Nanobody design against a Streptomyces MoaD/ThiS family protein

The target is a MoaD/ThiS family protein from an unclassified Streptomyces.

Target sequence: MYRVTIIRKGQPADRRTATTGGDLRNIVYDVIRAEGSEITDSDHSGLIRLIGNARSMADVDGFAALEFGDTAITIRSHIA

Starting nanobody, numbered sequentially along the chain: QVQLQESGGGLVQPGGSLRLSCAASGSSISGKYVGWYRQAPGKQREPVAISLSLGLEDYAEPVKGRFTISRDNAQNKVYLQMNSLKPEDTAVYYCWLYNPLEFSSSWGQGTQVTVSS

Modelled complex:
Amino acid sequence: MYRVTIIRKGQPADRRTATTGGDLRNIVYDVIRAEGSEITDSDHSGLIRLIGNARSMADVDGFAALEFGDTAITIRSHIA
Amino acid sequence: QVQLQESGGGLVQPGGSLRLSCAASGSSISGKYVGWYRQAPGKQREPVAISLSLGLEDYAEPVKGRFTISRDNAQNKVYLQMNSLKPEDTAVYYCWLYNPLEFSSSWGQGTQVTVSS
């Protein structure tokens, strides 16, 4: 399980929970689409790799982040 | 080789304040993630406050509103201002630096913070 936080400059934090890698991917894609960006076929494989790397880092260090301009997505592992 | 040196830990009464400092050498902190983790006895090390590469900040819920992270890229230093300290904040606090281009973490040796009467 992951605590996922969407941080935008000048806005309240938006907190979510992700249980699976698919949940995490869906949250990331929703954030990218909300920024007005389209996800092309060439973007897709790169994003999957970045999300997988972030998940692995959160599992090891307890924290990871993805940054998009003025928006960040932070991932905290609940594993004790 | 990256080295992180923490300072500013100590014994403080509940409700008190401390300011932790971390001096980095061997790498610039600019463009990197920097922050503070803590480890209480018998618990896993947990992320407390993180400053991301573009200046956005993430805080653990128990410390939100009481702790403030800051960084000085020019002096290559990271700070944690801890206010309204509680006994449950007692832990060893570690400075942390992550280079997202190399996928590498660096850790300081830790500084003890003890909040007790």

Every structure and binding effect described here is a computer prediction, not a measurement.

Round 1. The binder swaps Y33H in CDR1 and Y98F in CDR3 are together computed to be favorable. H33 gives up the tyrosine's hydrogen bond to the backbone of target A65 but lies against both A65 and E67, while F98 stays on target M57. Among other shifts, binder L54 meets target E67 and binder W96 gains a hydrogen bond to target D61. Neither swap can be credited alone, and both carry forward as the new parent.

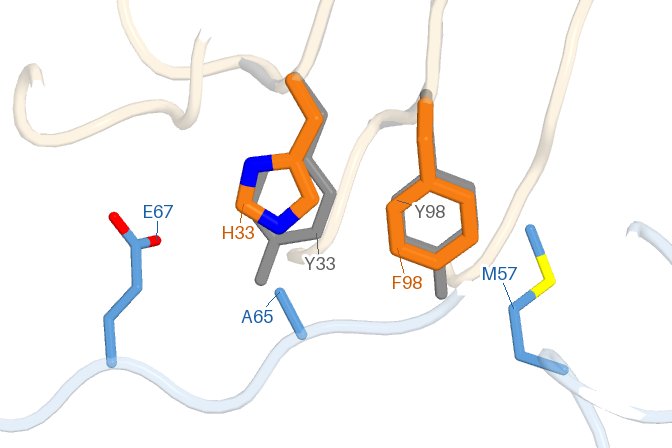
Y33H and Y98F near target M57, A65 and E67, with old side chains gray, new ones orange and target residues blue. Each close-up shows one of several predicted models, with close polar atoms joined by dashes; the discussion ignores those that don't recur across predictions.

Round 2. With S53G in CDR2 and S105G in CDR3, predicted binding is much weaker. The parent's serines hydrogen-bond to target E67 and D61, respectively. Glycine has no hydroxyl to offer either carboxylate and may also loosen the backbone. The parent stays.

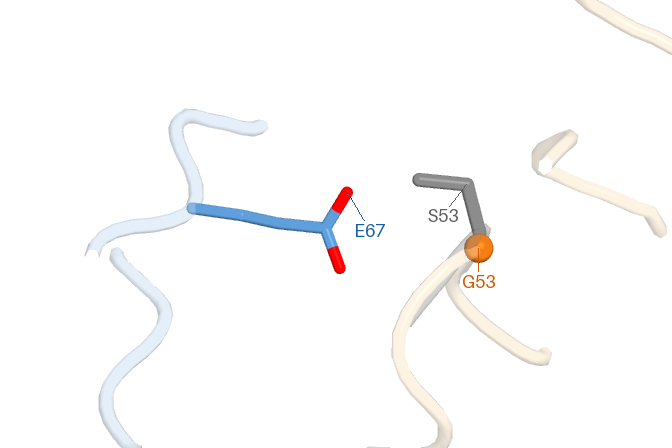
S53G beside target E67.

Round 3. L54I and D58I, both in CDR2, are predicted to be strongly deleterious. The variant cannot be placed reliably, so its contacts are unknown. In the parent, D58 forms a salt bridge with target R76 and a hydrogen bond with target T74. Isoleucine can make neither, a plausible cause, though L54I is not separated from it. Both are dropped.

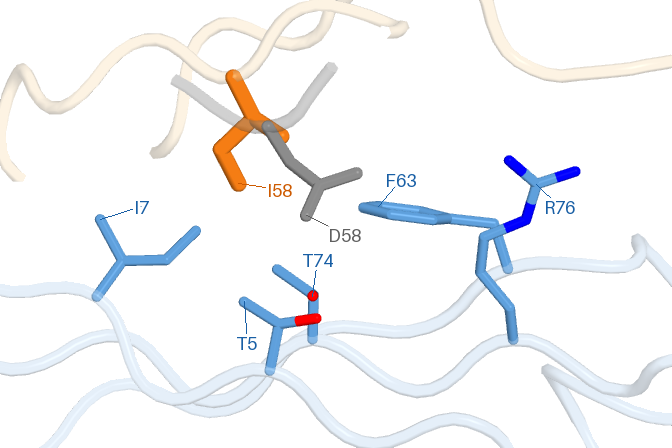
D58I among target I7, F63, T74 and R76.

Round 4. Pairing L56V in CDR2 with F103L in CDR3 is computed to be unfavorable. V56 keeps target I7 and A72 but no longer reaches K9 or T71, and L103 keeps target N53 but loses M57. Both smaller side chains seem to cover too little surface, and the parent is retained.

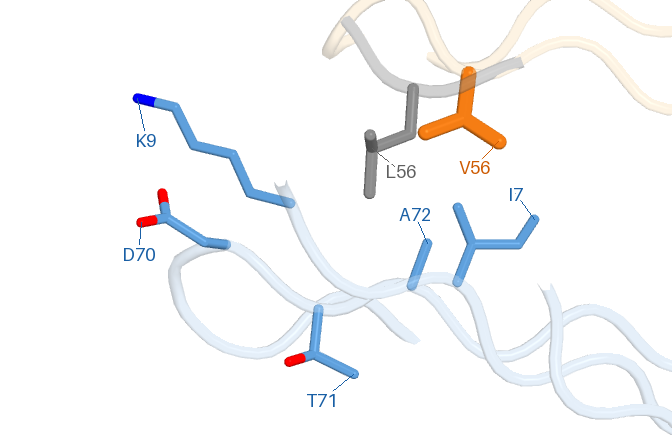
L56V near target I7, K9, T71 and A72.

Round 5. S53T, D58L and the CDR3 swap W96S are predicted to be very harmful and are discarded. No dependable complex emerges. Threonine retains a hydroxyl, but leucine removes the charge facing target R76, and serine removes the ring lying on target F63. The share of each is unresolved.

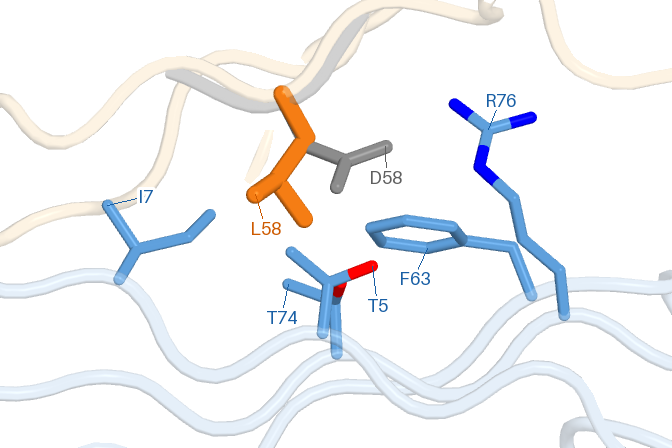
D58L overlaid on the parent's pose, near target F63, T74 and R76.

Round 6. After D58W, F103R and S105G, predicted binding is far weaker, and the parent stands. The binding geometry is uncertain, but the swaps could disturb three sites: a bulky ring replaces the acid beside target R76, a charge replaces the ring on target M57, and the hydroxyl serving target D61 disappears.

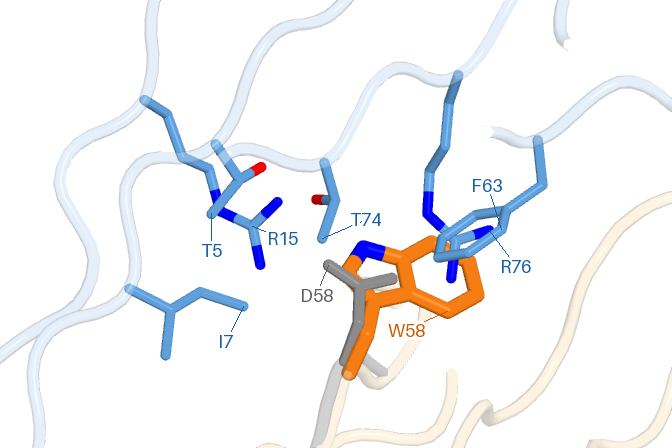
D58W overlaid on the parent's pose, near target R15, F63, T74 and R76.

Round 7. The reversion H33Y, combined with L54I, is predicted to be deleterious. Y33 still touches target A65 and E67, and I54 keeps its backbone hydrogen bond to target E67 while adding contact with D70. Binder W96 trades its bond to target D61 for contact with M57. These mixed changes do not clearly explain the result, and the pair is set aside.

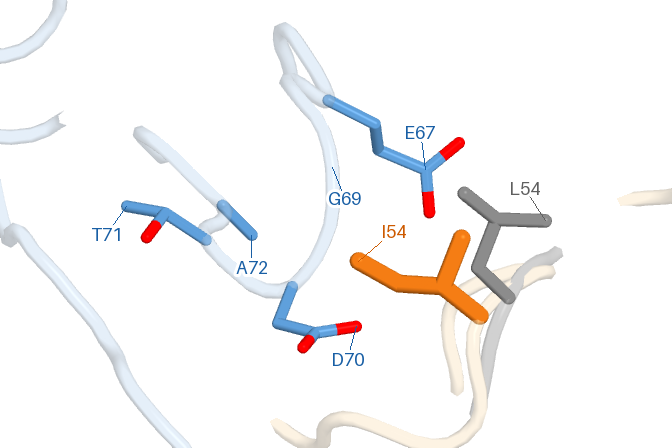
L54I beside target E67, G69 and D70.

Round 8. S53Y with F103N is computed to be unfavorable, leaving the parent in place. Y53 rests against target E67 without the serine's hydrogen bond, and N103 only grazes target M57, where phenylalanine covers both N53 and M57. Either loss could account for the decline.

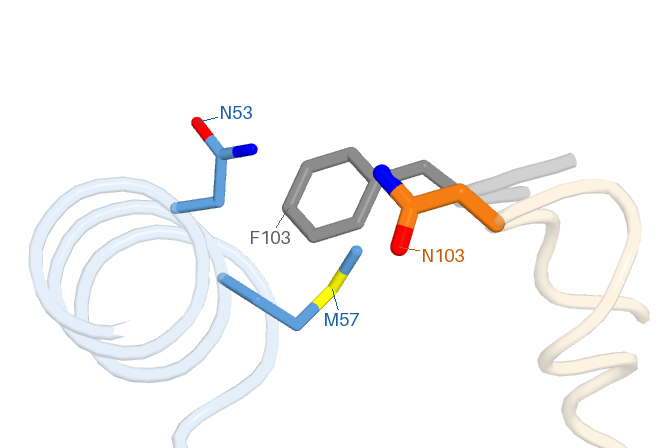
F103N near target N53 and M57.

Round 9. Predicted binding is much weaker with L54I and L56M, and the variant is dropped. I54 preserves the contacts with target E67. M56 keeps target I7 and K9 but exchanges T71 and A72 for R8. Binder L52 also leaves target A65, and binder W96 loses its bond to target D61. These modest shifts do not readily explain so large an effect.

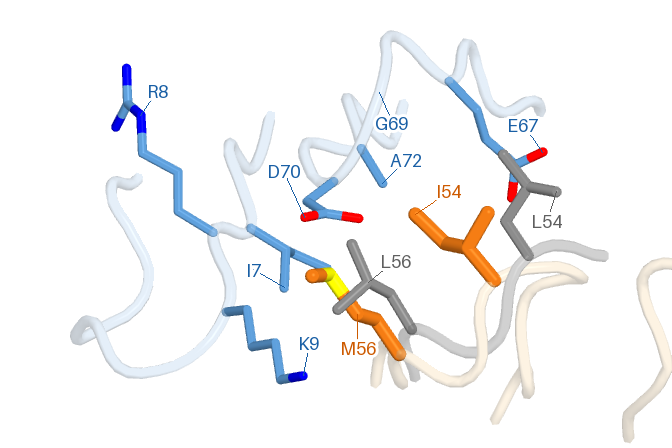
L56M and L54I near target I7, R8, K9, E67 and A72.

Round 10. The adjacent CDR2 swaps E57Y and D58P are predicted to be severely harmful, so the parent remains. The variant has no trustworthy placement. Binder E57 only brushes target I7 in the parent, making D58P the likelier cause: proline cannot reproduce the bonds to target T74 and R76 and may distort the strand.

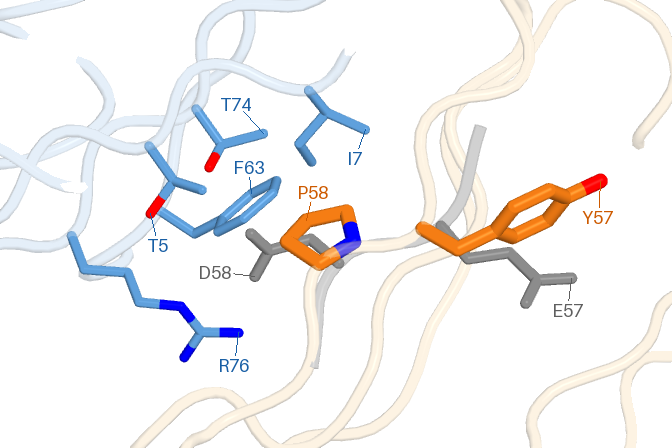
D58P and E57Y overlaid on the parent's pose, near target I7, T74 and R76.

Round 11. L52N in CDR2, with F103I and S105K, is computed to be highly unfavorable. The modelled complex is too uncertain to read. In the parent, L52 sits on target F63 and A65, a nonpolar patch that probably suits an amide poorly, although the two CDR3 swaps may contribute. None is kept.

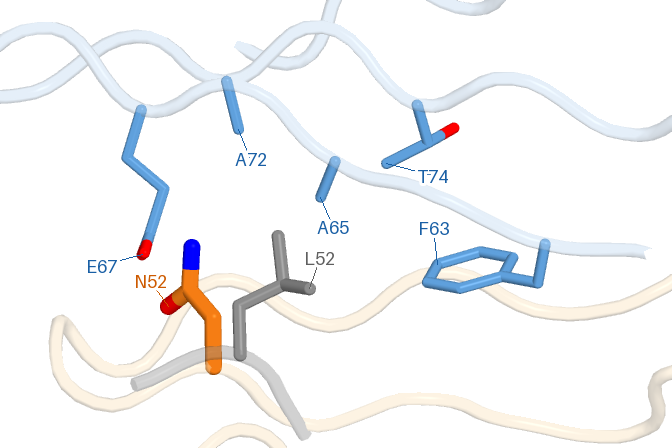
L52N overlaid on the parent's pose, near target F63, A65 and E67.

Round 12. L54V, Y59W in CDR2 and the reversion F98Y are predicted to be strongly deleterious and are not adopted. V54 still holds target E67, Y98 still meets target M57, and W59 remains peripheral. Elsewhere, binder L56 loses target T71 and binder F103 loses target M57. The effect may be indirect, as contacts at the swapped positions explain little.

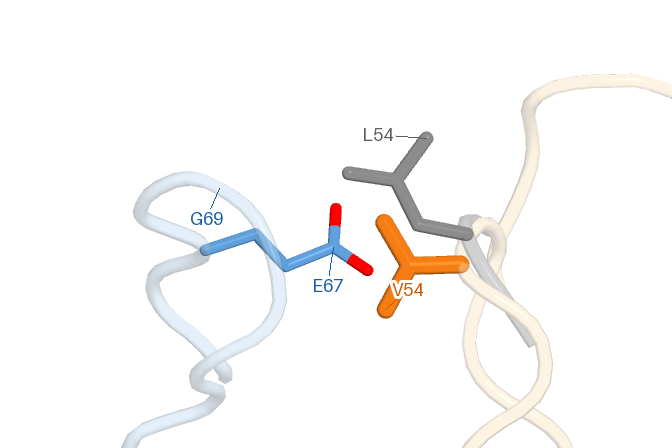
L54V beside target E67 and G69.

Round 13. With L52M, E57I and S105K, predicted binding is weaker. M52 extends to target A72 and T74, I57 stays marginal, and K105 forms a salt bridge with target D61. However, binder Y37 and W96 each lose an interaction with that aspartate, and binder H33 leaves target A65. The longer side chains may gain contacts at their neighbors' expense. The parent is unchanged.

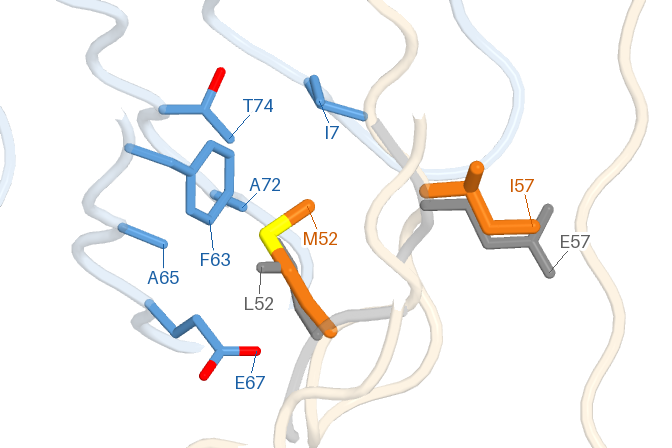
L52M and E57I near target I7, F63, A65, A72 and T74.

Round 14. S53D plus Y59W is predicted to be harmful and is rejected. D53 puts a negative charge beside target E67, so a hydrogen bond probably gives way to repulsion. W59, like the tyrosine before it, only skims target R15 and R76.

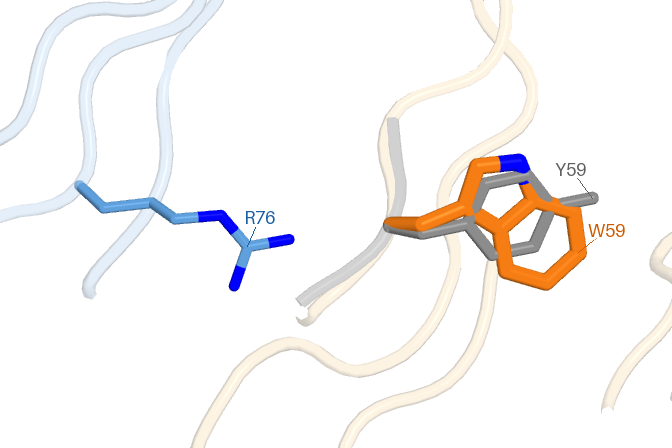
Y59W near target R76.

Round 15. The combination of S53D, E57Y and F98D is computed to be unfavorable. D53 again faces the like-charged target E67, Y57 hardly engages, and D98 sets a carboxylate against nonpolar target M57. Binder F103 gains target L50 and A54, but binder L52 and L56 shed contacts. Poorly placed charge is a reasonable explanation, and the parent stays.

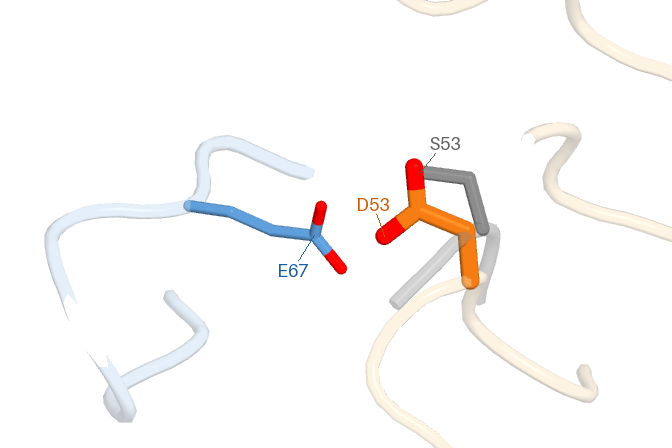
S53D beside target E67.

Round 16. L56D, F103L and S105N make predicted binding far weaker and are discarded. No reliable binding mode is found. The parent's L56 lies among target I7, K9, T71 and A72, and aspartate probably cannot replace that nonpolar contact despite the nearby lysine. The other swaps may add to the loss.

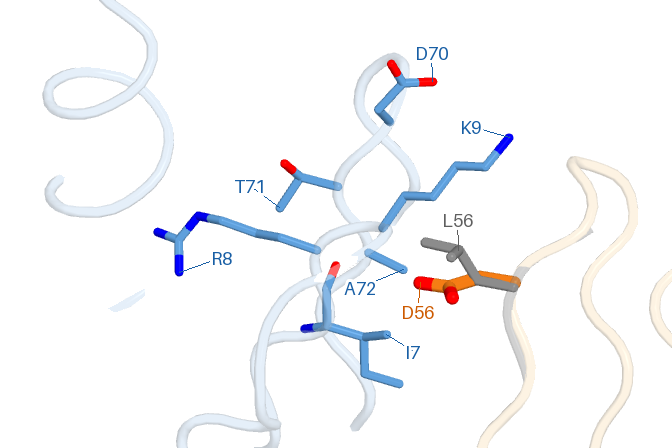
L56D overlaid on the parent's pose, near target I7, K9, T71 and A72.

Round 17. D58E with F103Y is predicted to be very harmful, and the parent holds. E58 keeps the bonds to target T74 and R76 and adds one to T5, while Y103 hydrogen-bonds to the backbone of target N53 and A54. Yet E58 leaves target F63, binder H33 leaves target A65, and framework P47 loses its backbone bond to target R76. The longer side chains may shift the fit enough to outweigh the new bonds.

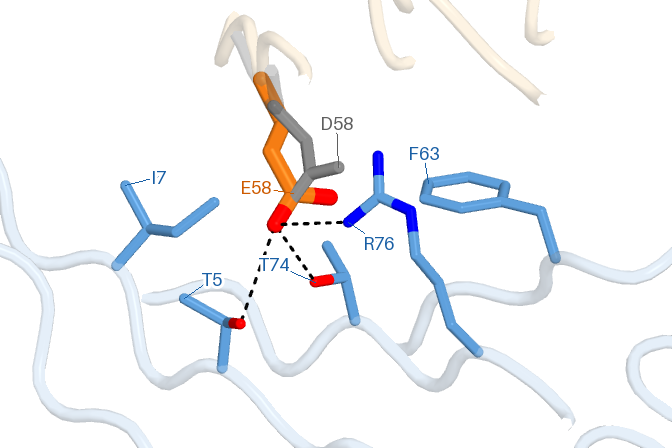
D58E among target T5, I7, F63, T74 and R76.

Round 18. H33F, L52V and F103L are computed to be strongly unfavorable, and none carries forward. The variant's position on the target is unresolved. All three new residues are hydrophobic, which suggests that nonpolar character is not enough around target M57, F63 and A65, and that size and shape also matter.

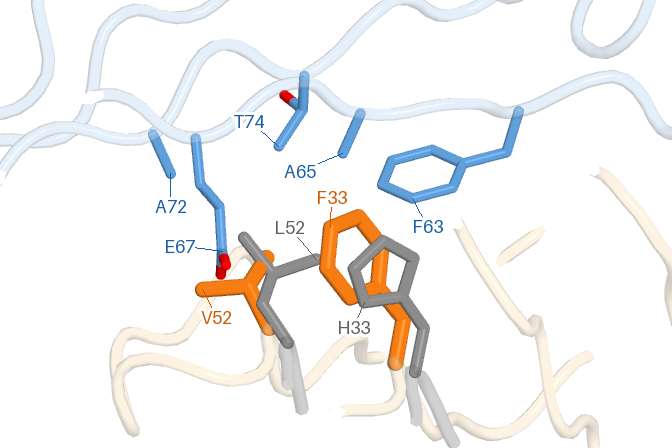
L52V and H33F near target F63, A65 and E67.

Round 19. L54I, W96N and F98I are predicted to be beneficial, and the variant becomes the parent. I54 keeps target E67 and adds D70, while binder S53 gains a backbone bond to target E67. N96 makes no lasting contact, but I98 now spans target M57 and F63, and framework Y37 moves from target D61 to F63. Binder F103 gains target L50, and binder L52 loses target A65. Repacking around target F63 may compensate for the missing tryptophan. L54I also appears in three weaker-ranked variants, and no single swap can be credited.

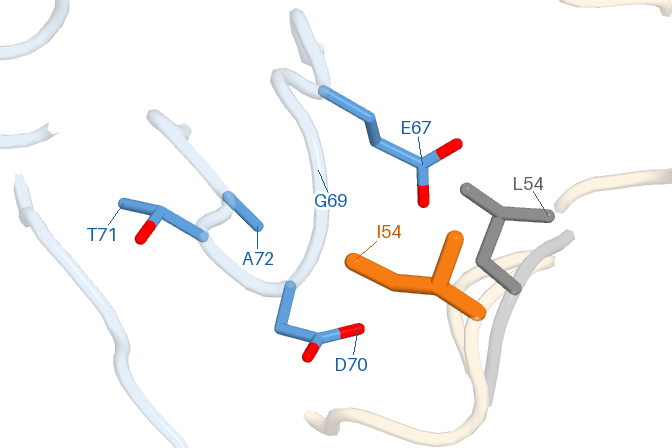
L54I near target E67, G69, D70 and T71.

The best design overall comes from round 19. It carries Y33H, L54I, W96N and Y98I, and its predicted binding is much stronger than that of the starting nanobody.

Final sequence: QVQLQESGGGLVQPGGSLRLSCAASGSSISGKHVGWYRQAPGKQREPVAISLSIGLEDYAEPVKGRFTISRDNAQNKVYLQMNSLKPEDTAVYYCNLINPLEFSSSWGQGTQVTVSS

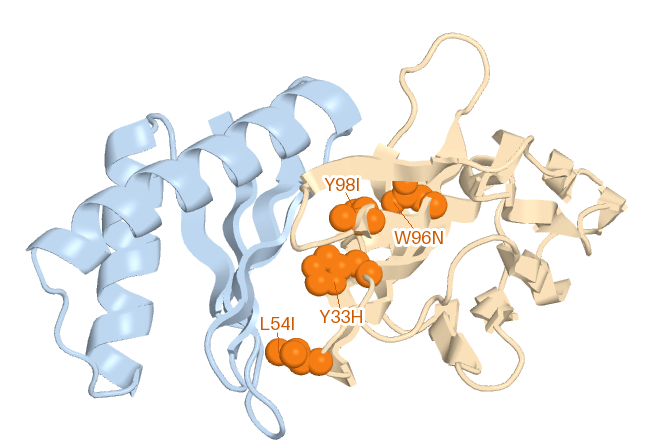
The final complex, with the target pale blue, the binder pale orange and side chains that differ from the start as orange spheres.

The predictions favor a binder that covers the target's strand residue F63 and helix residue M57 with well-fitted hydrophobic side chains. In the confidently modelled final complex, binder Y37, P47, I50, L52 and I98 surround target F63, while I98 and F103 cover target M57. Binder F103 also reaches target L50, N53, A54 and L66. At the other side, leucine is the preferred residue at binder position 56, against target I7, R8 and K9.

Around this core, the predictions favor closely matched polar partners: binder D58 for target T74 and R76, binder S105 for target D61, and binder S53 with the backbone of I54 for target E67, with binder H33 alongside. Framework E61 pairs with target R15 but is untested. Binder positions 57 and 59 make little contact, and position 96 can do without tryptophan in the company of I54 and I98.

The predictions disfavor replacing binder D58, even with glutamate, placing an acid beside target E67, removing the hydroxyls of binder S53 and S105, and making binder L52, L56 or F103 smaller or polar. Extra contacts do not by themselves bring stronger predicted binding. Since every round combines swaps, each of these single-position preferences is an inference.